# A minibinder for a rosid (+)-neomenthol dehydrogenase-like protein

The starting design is a 66-residue minibinder that lays one strand alongside a strand of its target, with a helix resting on either side. The target is a (+)-neomenthol dehydrogenase-like protein from rosids, possibly a single domain of it.

Target sequence: MAESALNPGTKRIAVVTGANKGIGFEICRQLASNGVKVVLTARDVTRGNEAAEKLRGDGYSDVIFHQLDVADPASISSLADFIKTQFGKLDILVMQLRYPRSDSYCYCYSKE

Starting binder: ELSKAERLRRHYEEILDEPGGFDMVEVEFNGYPPLILFPADVSPEKKRGVIEIVLNAMREVDEAQQ

The two are predicted to dock like this:
């Protein structure tokens, strides 16, 4: 059986913010170990590349790096263009915000 | 800060081509709750699998810090 990484129609695409260390890094590792393609993002290009390389060196080959500064609209647009061009979809977005207040919390009600 | 999250959400809404079609899950842990966004048509089972992955990752980092 070929690896699901070679069958893009069945692999989900995830973006994880602030993922060069800590919780974000571990989320990337565990998503990748569950057959998800992961775009590891970080503000610091050097630390982000090192984190992605570490995961790939540990056997998580479906991890790539893309720079992201969530405070910079141009950075957000660059990532969005990359995702659209490379994958054409985004299935999972994990954001780590200190005070996550958003209009979208209404979707949580509908999950009962 | 809310505008940061809204800008990021709007850009990814355009990528997914489903305006207002995201389900958002807040996962509270140690004052930094991740927000997870899915396209609205993702099955509850697939969402649950991802949420468990995120929760497990958060627990492992918390244990390593002790």
């Amino acid at each position: 059986m070929a690896e699901s990484a070679l069958n893009p129609g069945t692999k989900r695409i995830a973006v994880v913010t602030g993922a060069n260390k800590g919780i974000g890094f571990e989320i990337c590792r565990q998503l990748a170990s569950n057959g998800v393609k992961v775009v590891l993002t970080a503000r610091d290009v050097t630390r982000g590349n090192e984190a992605a390389e570490k995961l790939r060196g540990d056997g998580y080959s479906d991890v790539i790096f893309h720079q992201l500064d969530v405070a910079d609209p141009a950075s957000i647009s660059s990532l969005a263009d990359f995702i659209k061009t490379q994958f054409g979809k985004l299935d999972i977005l994990v954001m780590q915000l200190r005070y996550p207040r958003s209009d979208s919390y209404c979707y949580c009600y509908s999950k009962e | 800060e809310l505008s940061k999250a809204e800008r990021l959400r709007r850009h990814y809404e355009e990528i997914l081509d489903e305006p207002g079609g995201f389900d958002m899950v807040e996962v509270e842990f140690n004052g930094y709750p991740p927000l997870i966004l899915f396209p609205a048509d993702v099955s509850p089972e697939k969402k649950r699998g991802v949420i468990e992955i995120v929760l497990n990752a958060m627990r492992e980092v918390d244990e390593a810090q002790q």

In the binder's second strand, L35 and L37 form backbone hydrogen bonds with target M95 and L93. Its first helix covers a hydrophobic patch including target I76, A80 and L90, while its second follows the target helix from I23 to N34. The structures are computed, and every shift in binding reflects how a structure prediction model rates that variant's interface, with nothing measured.

## The first strand

The mutant F22->P is predicted to weaken binding relative to the starting design, our initial baseline. Binder F22 has no consistent target contact, yet with proline the model cannot place the binder reliably. The ring may support the binder's own fold.

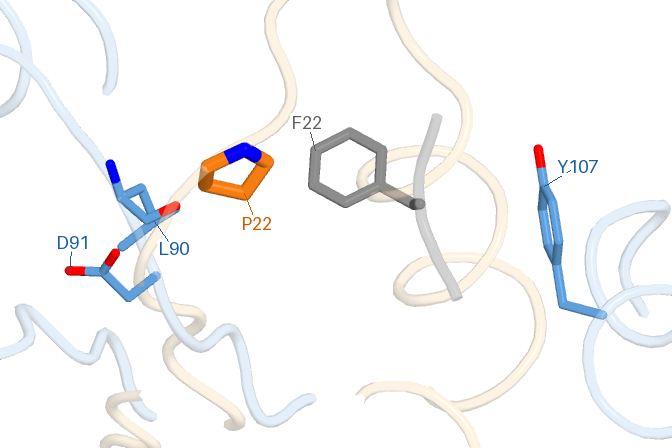
F22->P overlaid on the baseline pose, with the old side chain gray, the new one orange, and target L90, D91 and Y107 blue. These views use one predicted model apiece and draw its polar contacts as dashes; the text follows the consensus of the predictions, so the two can differ.

F22->A is strongly disfavored by the calculation. The binding mode again becomes uncertain. Both replacements remove a large aromatic group, which suggests that lost bulk matters beyond any backbone strain from proline. The contacts don't explain why alanine fares worse.

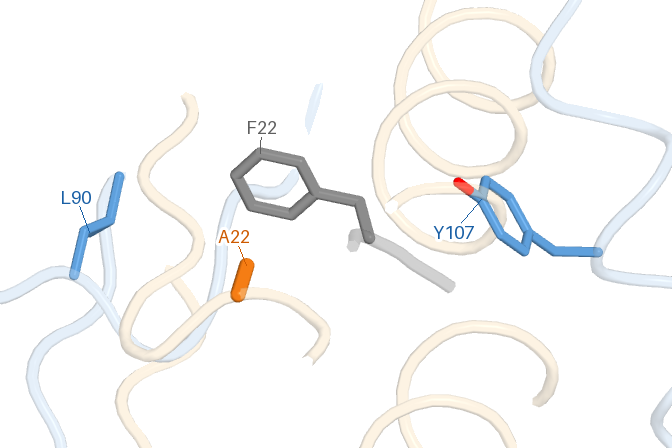
F22->A overlaid on the baseline pose, with target L90 and Y107.

## The second helix, the pairing strand and a loop

I53->G is expected to hurt badly. From the second helix, isoleucine rests against target Q30, L31 and N34, whereas the glycine mutant has no dependable placement. Glycine removes that nonpolar surface and probably loosens the helix too.

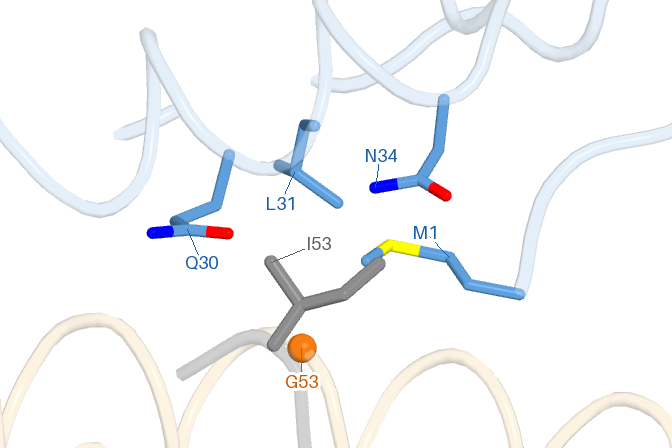
I53->G, with target M1, Q30, L31 and N34.

Y32->R is predicted to strengthen binding and becomes the baseline. This second-strand tyrosine lies against target R98, but arginine finds no lasting partner. The binder shifts, and its I15 loses contact with target I83, so the contacts leave this gain unexplained.

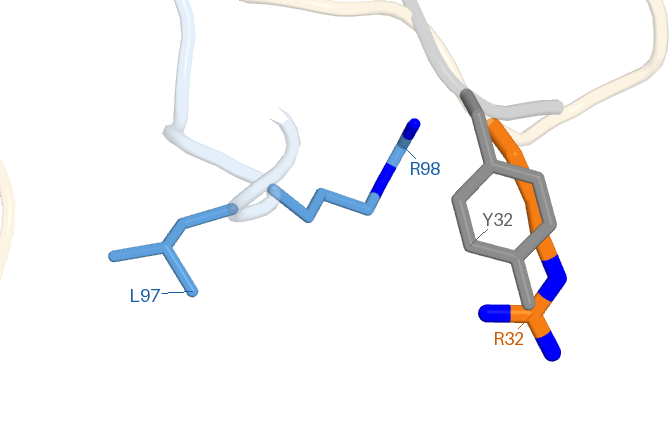
Y32->R, with target L97 and R98.

With N30->L, the modelled interaction gets weaker. Neither residue in this binder loop steadily engages the target. Asparagine can adopt turn conformations that suit leucine poorly, so the cost may lie in loop shape.

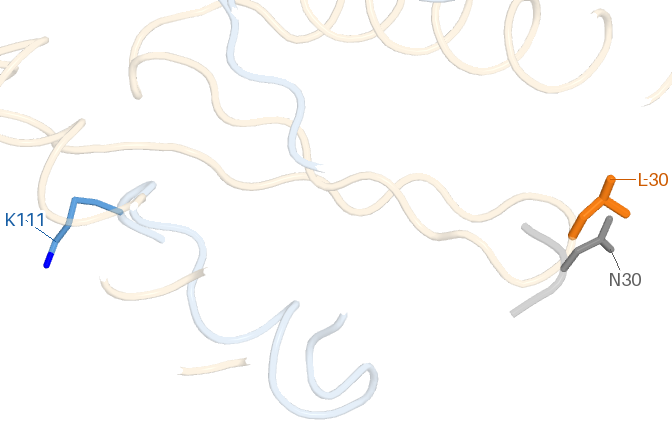
N30->L, with target K111.

F38->W makes a much poorer predicted binder. On the pairing strand, phenylalanine sits against target I92; with tryptophan, no convincing arrangement emerges. The larger ring may not fit.

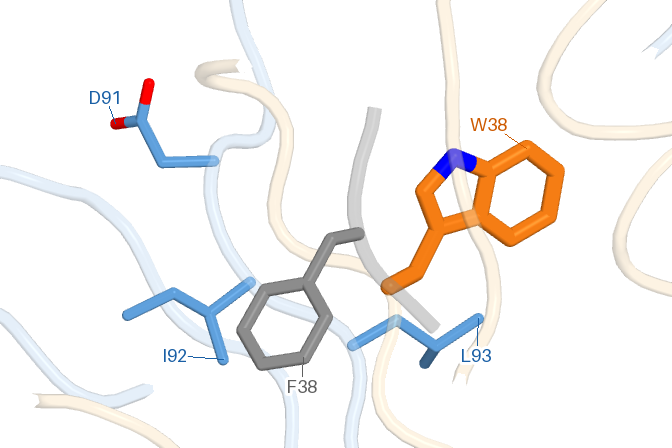
F38->W, with target D91, I92 and L93.

F38->A is predicted to weaken binding sharply. It removes the ring that meets target I92, and the docking is again uncertain. Together, these mutants suggest a space sized for phenylalanine, which tryptophan overfills and alanine leaves hollow.

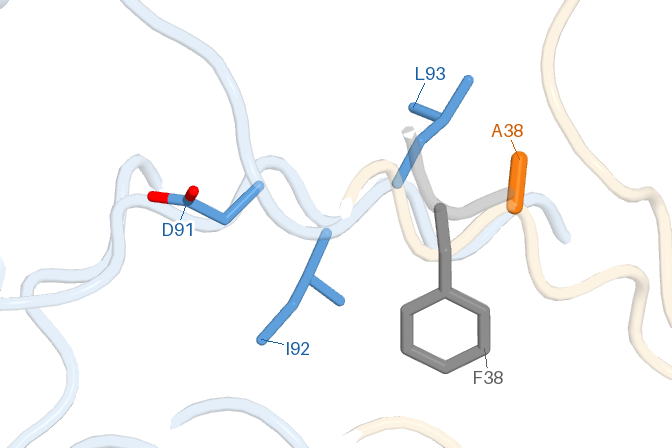
F38->A, with target D91, I92 and L93.

I53->V is disfavored by the calculation. Valine keeps target Q30 and L31 but no longer reaches N34, and the binder moves. It is only one carbon smaller than isoleucine and costs less than glycine, consistent with a penalty that grows as this side chain shrinks.

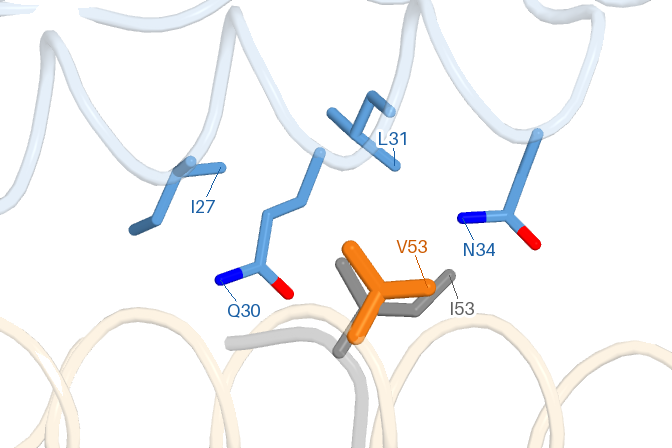
I53->V, with target I27, Q30, L31 and N34.

P34->F is expected to help, and it joins R32 in the baseline. Proline only grazes target V94, M95 and Q96. Phenylalanine settles against target Q96 and reaches I23 and I27 on the neighboring helix as the binder repositions. Covering those isoleucines probably drives the gain, although the pairing strand may also benefit from losing proline's backbone constraint.

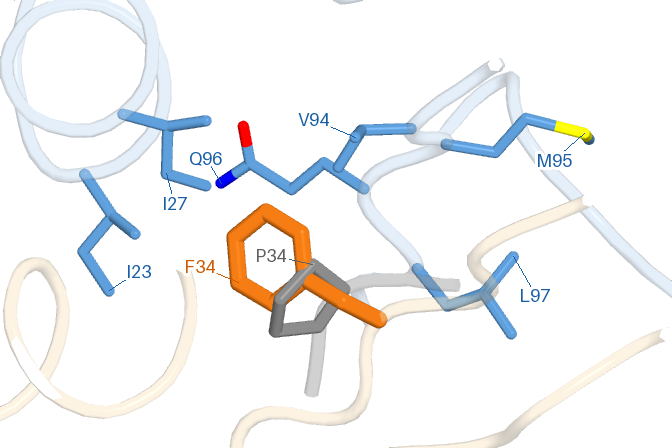
P34->F, with target I23, I27, V94, M95, Q96 and L97.

## The flanking helices and the strand's end

H11->E is predicted to weaken binding. In the first helix, histidine contacts target I76 and S77; glutamate retains only I76, and the binder's position changes. A carboxylate is costly to strip of water and probably covers this partly nonpolar spot less well than a ring.

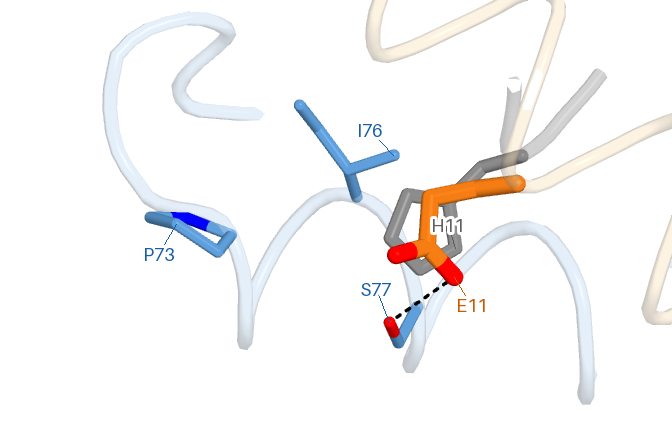
H11->E, with target P73, I76 and S77.

P39->S leaves predicted binding about the same, so proline stays. Both residues touch target D91, and serine adds a backbone hydrogen bond to it. Binder D41 also gains a salt bridge and a backbone hydrogen bond with target R12, but approaches the negatively charged D91. That repulsion may offset the new attractions.

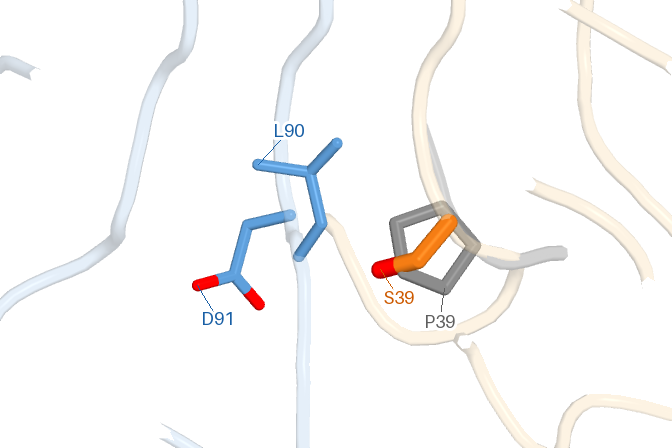
P39->S, with target L90 and D91.

R7->Y is essentially neutral in the calculation and is not kept. This first-helix arginine skims target A71, P73 and I76. Tyrosine makes fuller contact with P73 and I76, and binder P33 picks up target Y99. The added contact brings no evident benefit.

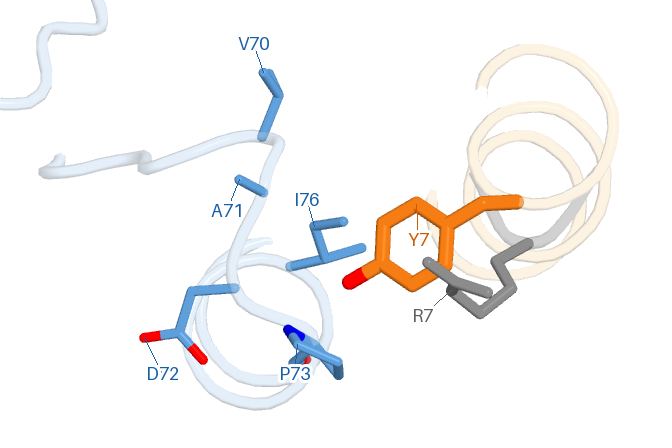
R7->Y, with target V70, A71, D72, P73 and I76.

With V54->G, the modelled interaction gets far weaker. Valine in the second helix leans on target I27, and without it the model is unsure where the binder belongs. As at position 53, lost hydrophobic packing and a floppier helix are both plausible causes.

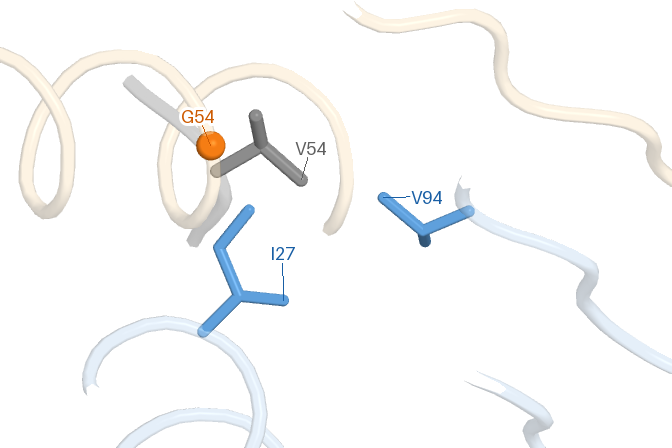
V54->G, with target I27 and V94.

N56->R is expected neither to help nor to hurt, so the baseline stands. Arginine lies along target Q30, which asparagine only brushes. The binder shifts, its E26 meets target L97, and its E60 hydrogen-bonds to Q30. Polar contacts compete with water, which may limit their value here.

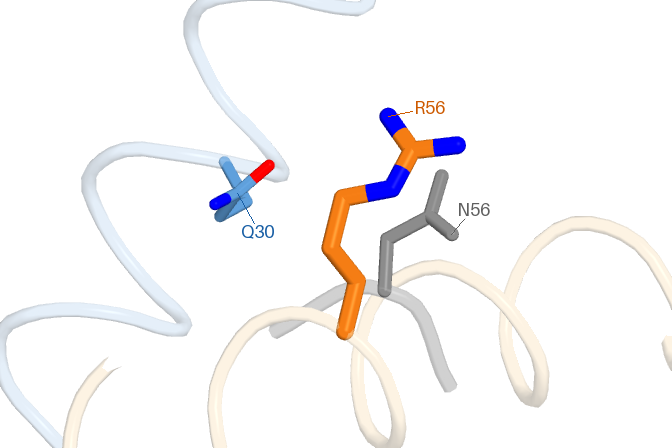
N56->R, with target Q30.

R7->M gives a comparable predicted binder and is not carried forward. Arginine's faint contacts give way to similarly faint ones with target V70 and A71. Elsewhere, binder E26 reaches target L97 and binder E60 hydrogen-bonds to target Q30. With charged, aromatic and flexible nonpolar residues faring alike, position 7 appears tolerant.

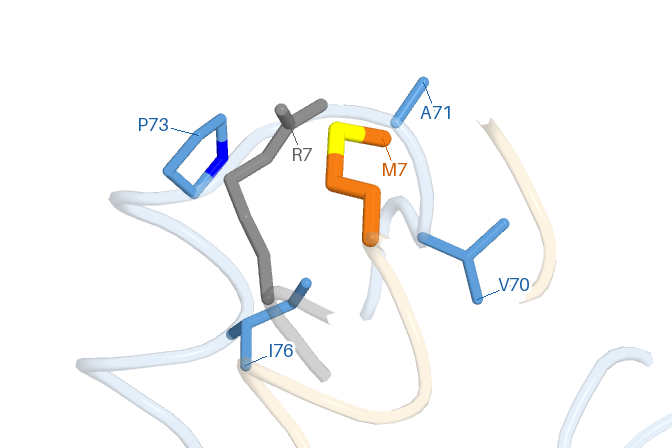
R7->M, with target V70, A71, P73 and I76.

Y12->F is favored by the calculation and enters the baseline. In the preceding baseline, this first-helix tyrosine contacts target L93. Phenylalanine keeps L93 and also nestles among L79, A80, I83 and L90. Binder I15 gains target S77 and D81, plus a backbone hydrogen bond to K84. Burying an unpaired hydroxyl is costly, so removing it probably lets the ring sit deeper in this greasy patch.

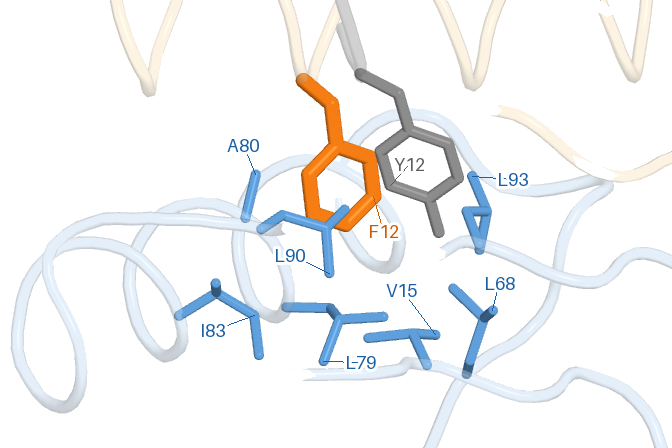
Y12->F, with target V15, L68, L79, A80, I83, L90 and L93.

## The whole interface

The best design combines Y32->R, P34->F and Y12->F. It is a far better predicted binder than the start, and its interface is modelled with confidence.

Final binder: ELSKAERLRRHFEEILDEPGGFDMVEVEFNGRPFLILFPADVSPEKKRGVIEIVLNAMREVDEAQQ

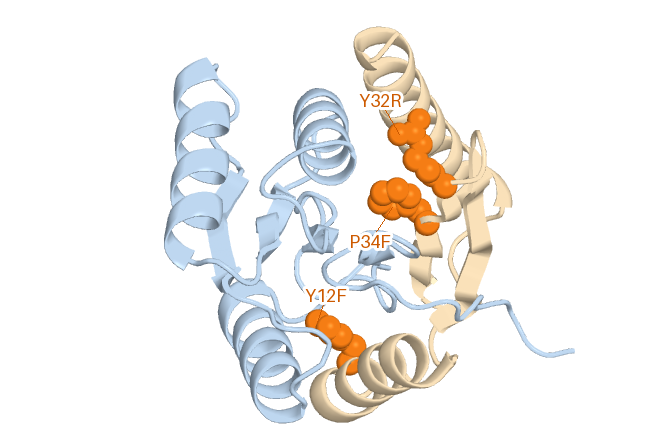
The final complex, with the target pale blue, the binder pale orange and the side chains that differ from the start as orange spheres.

The predictions favor a paired strand with close-fitting hydrophobic residues on both sides. Binder P33, L35 and L37 make backbone hydrogen bonds to target L97, M95 and L93. Phenylalanine suits binder position 12 against the target patch from L79 to L93, position 34 against I23 and I27, and position 38 against I92. In the second helix, the branched I53 and V54 cover target L31 and I27.

The calculation also prefers the binder's H11, F22, N30 and R32 to the alternatives tried. In the final model, F22 reaches target L90 and R32 reaches target I23, so residues that look idle in one pose can take part in another.

The changes to avoid, on these predictions, are shrinking binder positions 22, 53 or 54, resizing F38, and placing glutamate at 11 or leucine at 30. Extra contacts from positions 7, 39 and 56 make little computed difference, while well-fitted nonpolar rings over the target's hydrophobic surface are favored.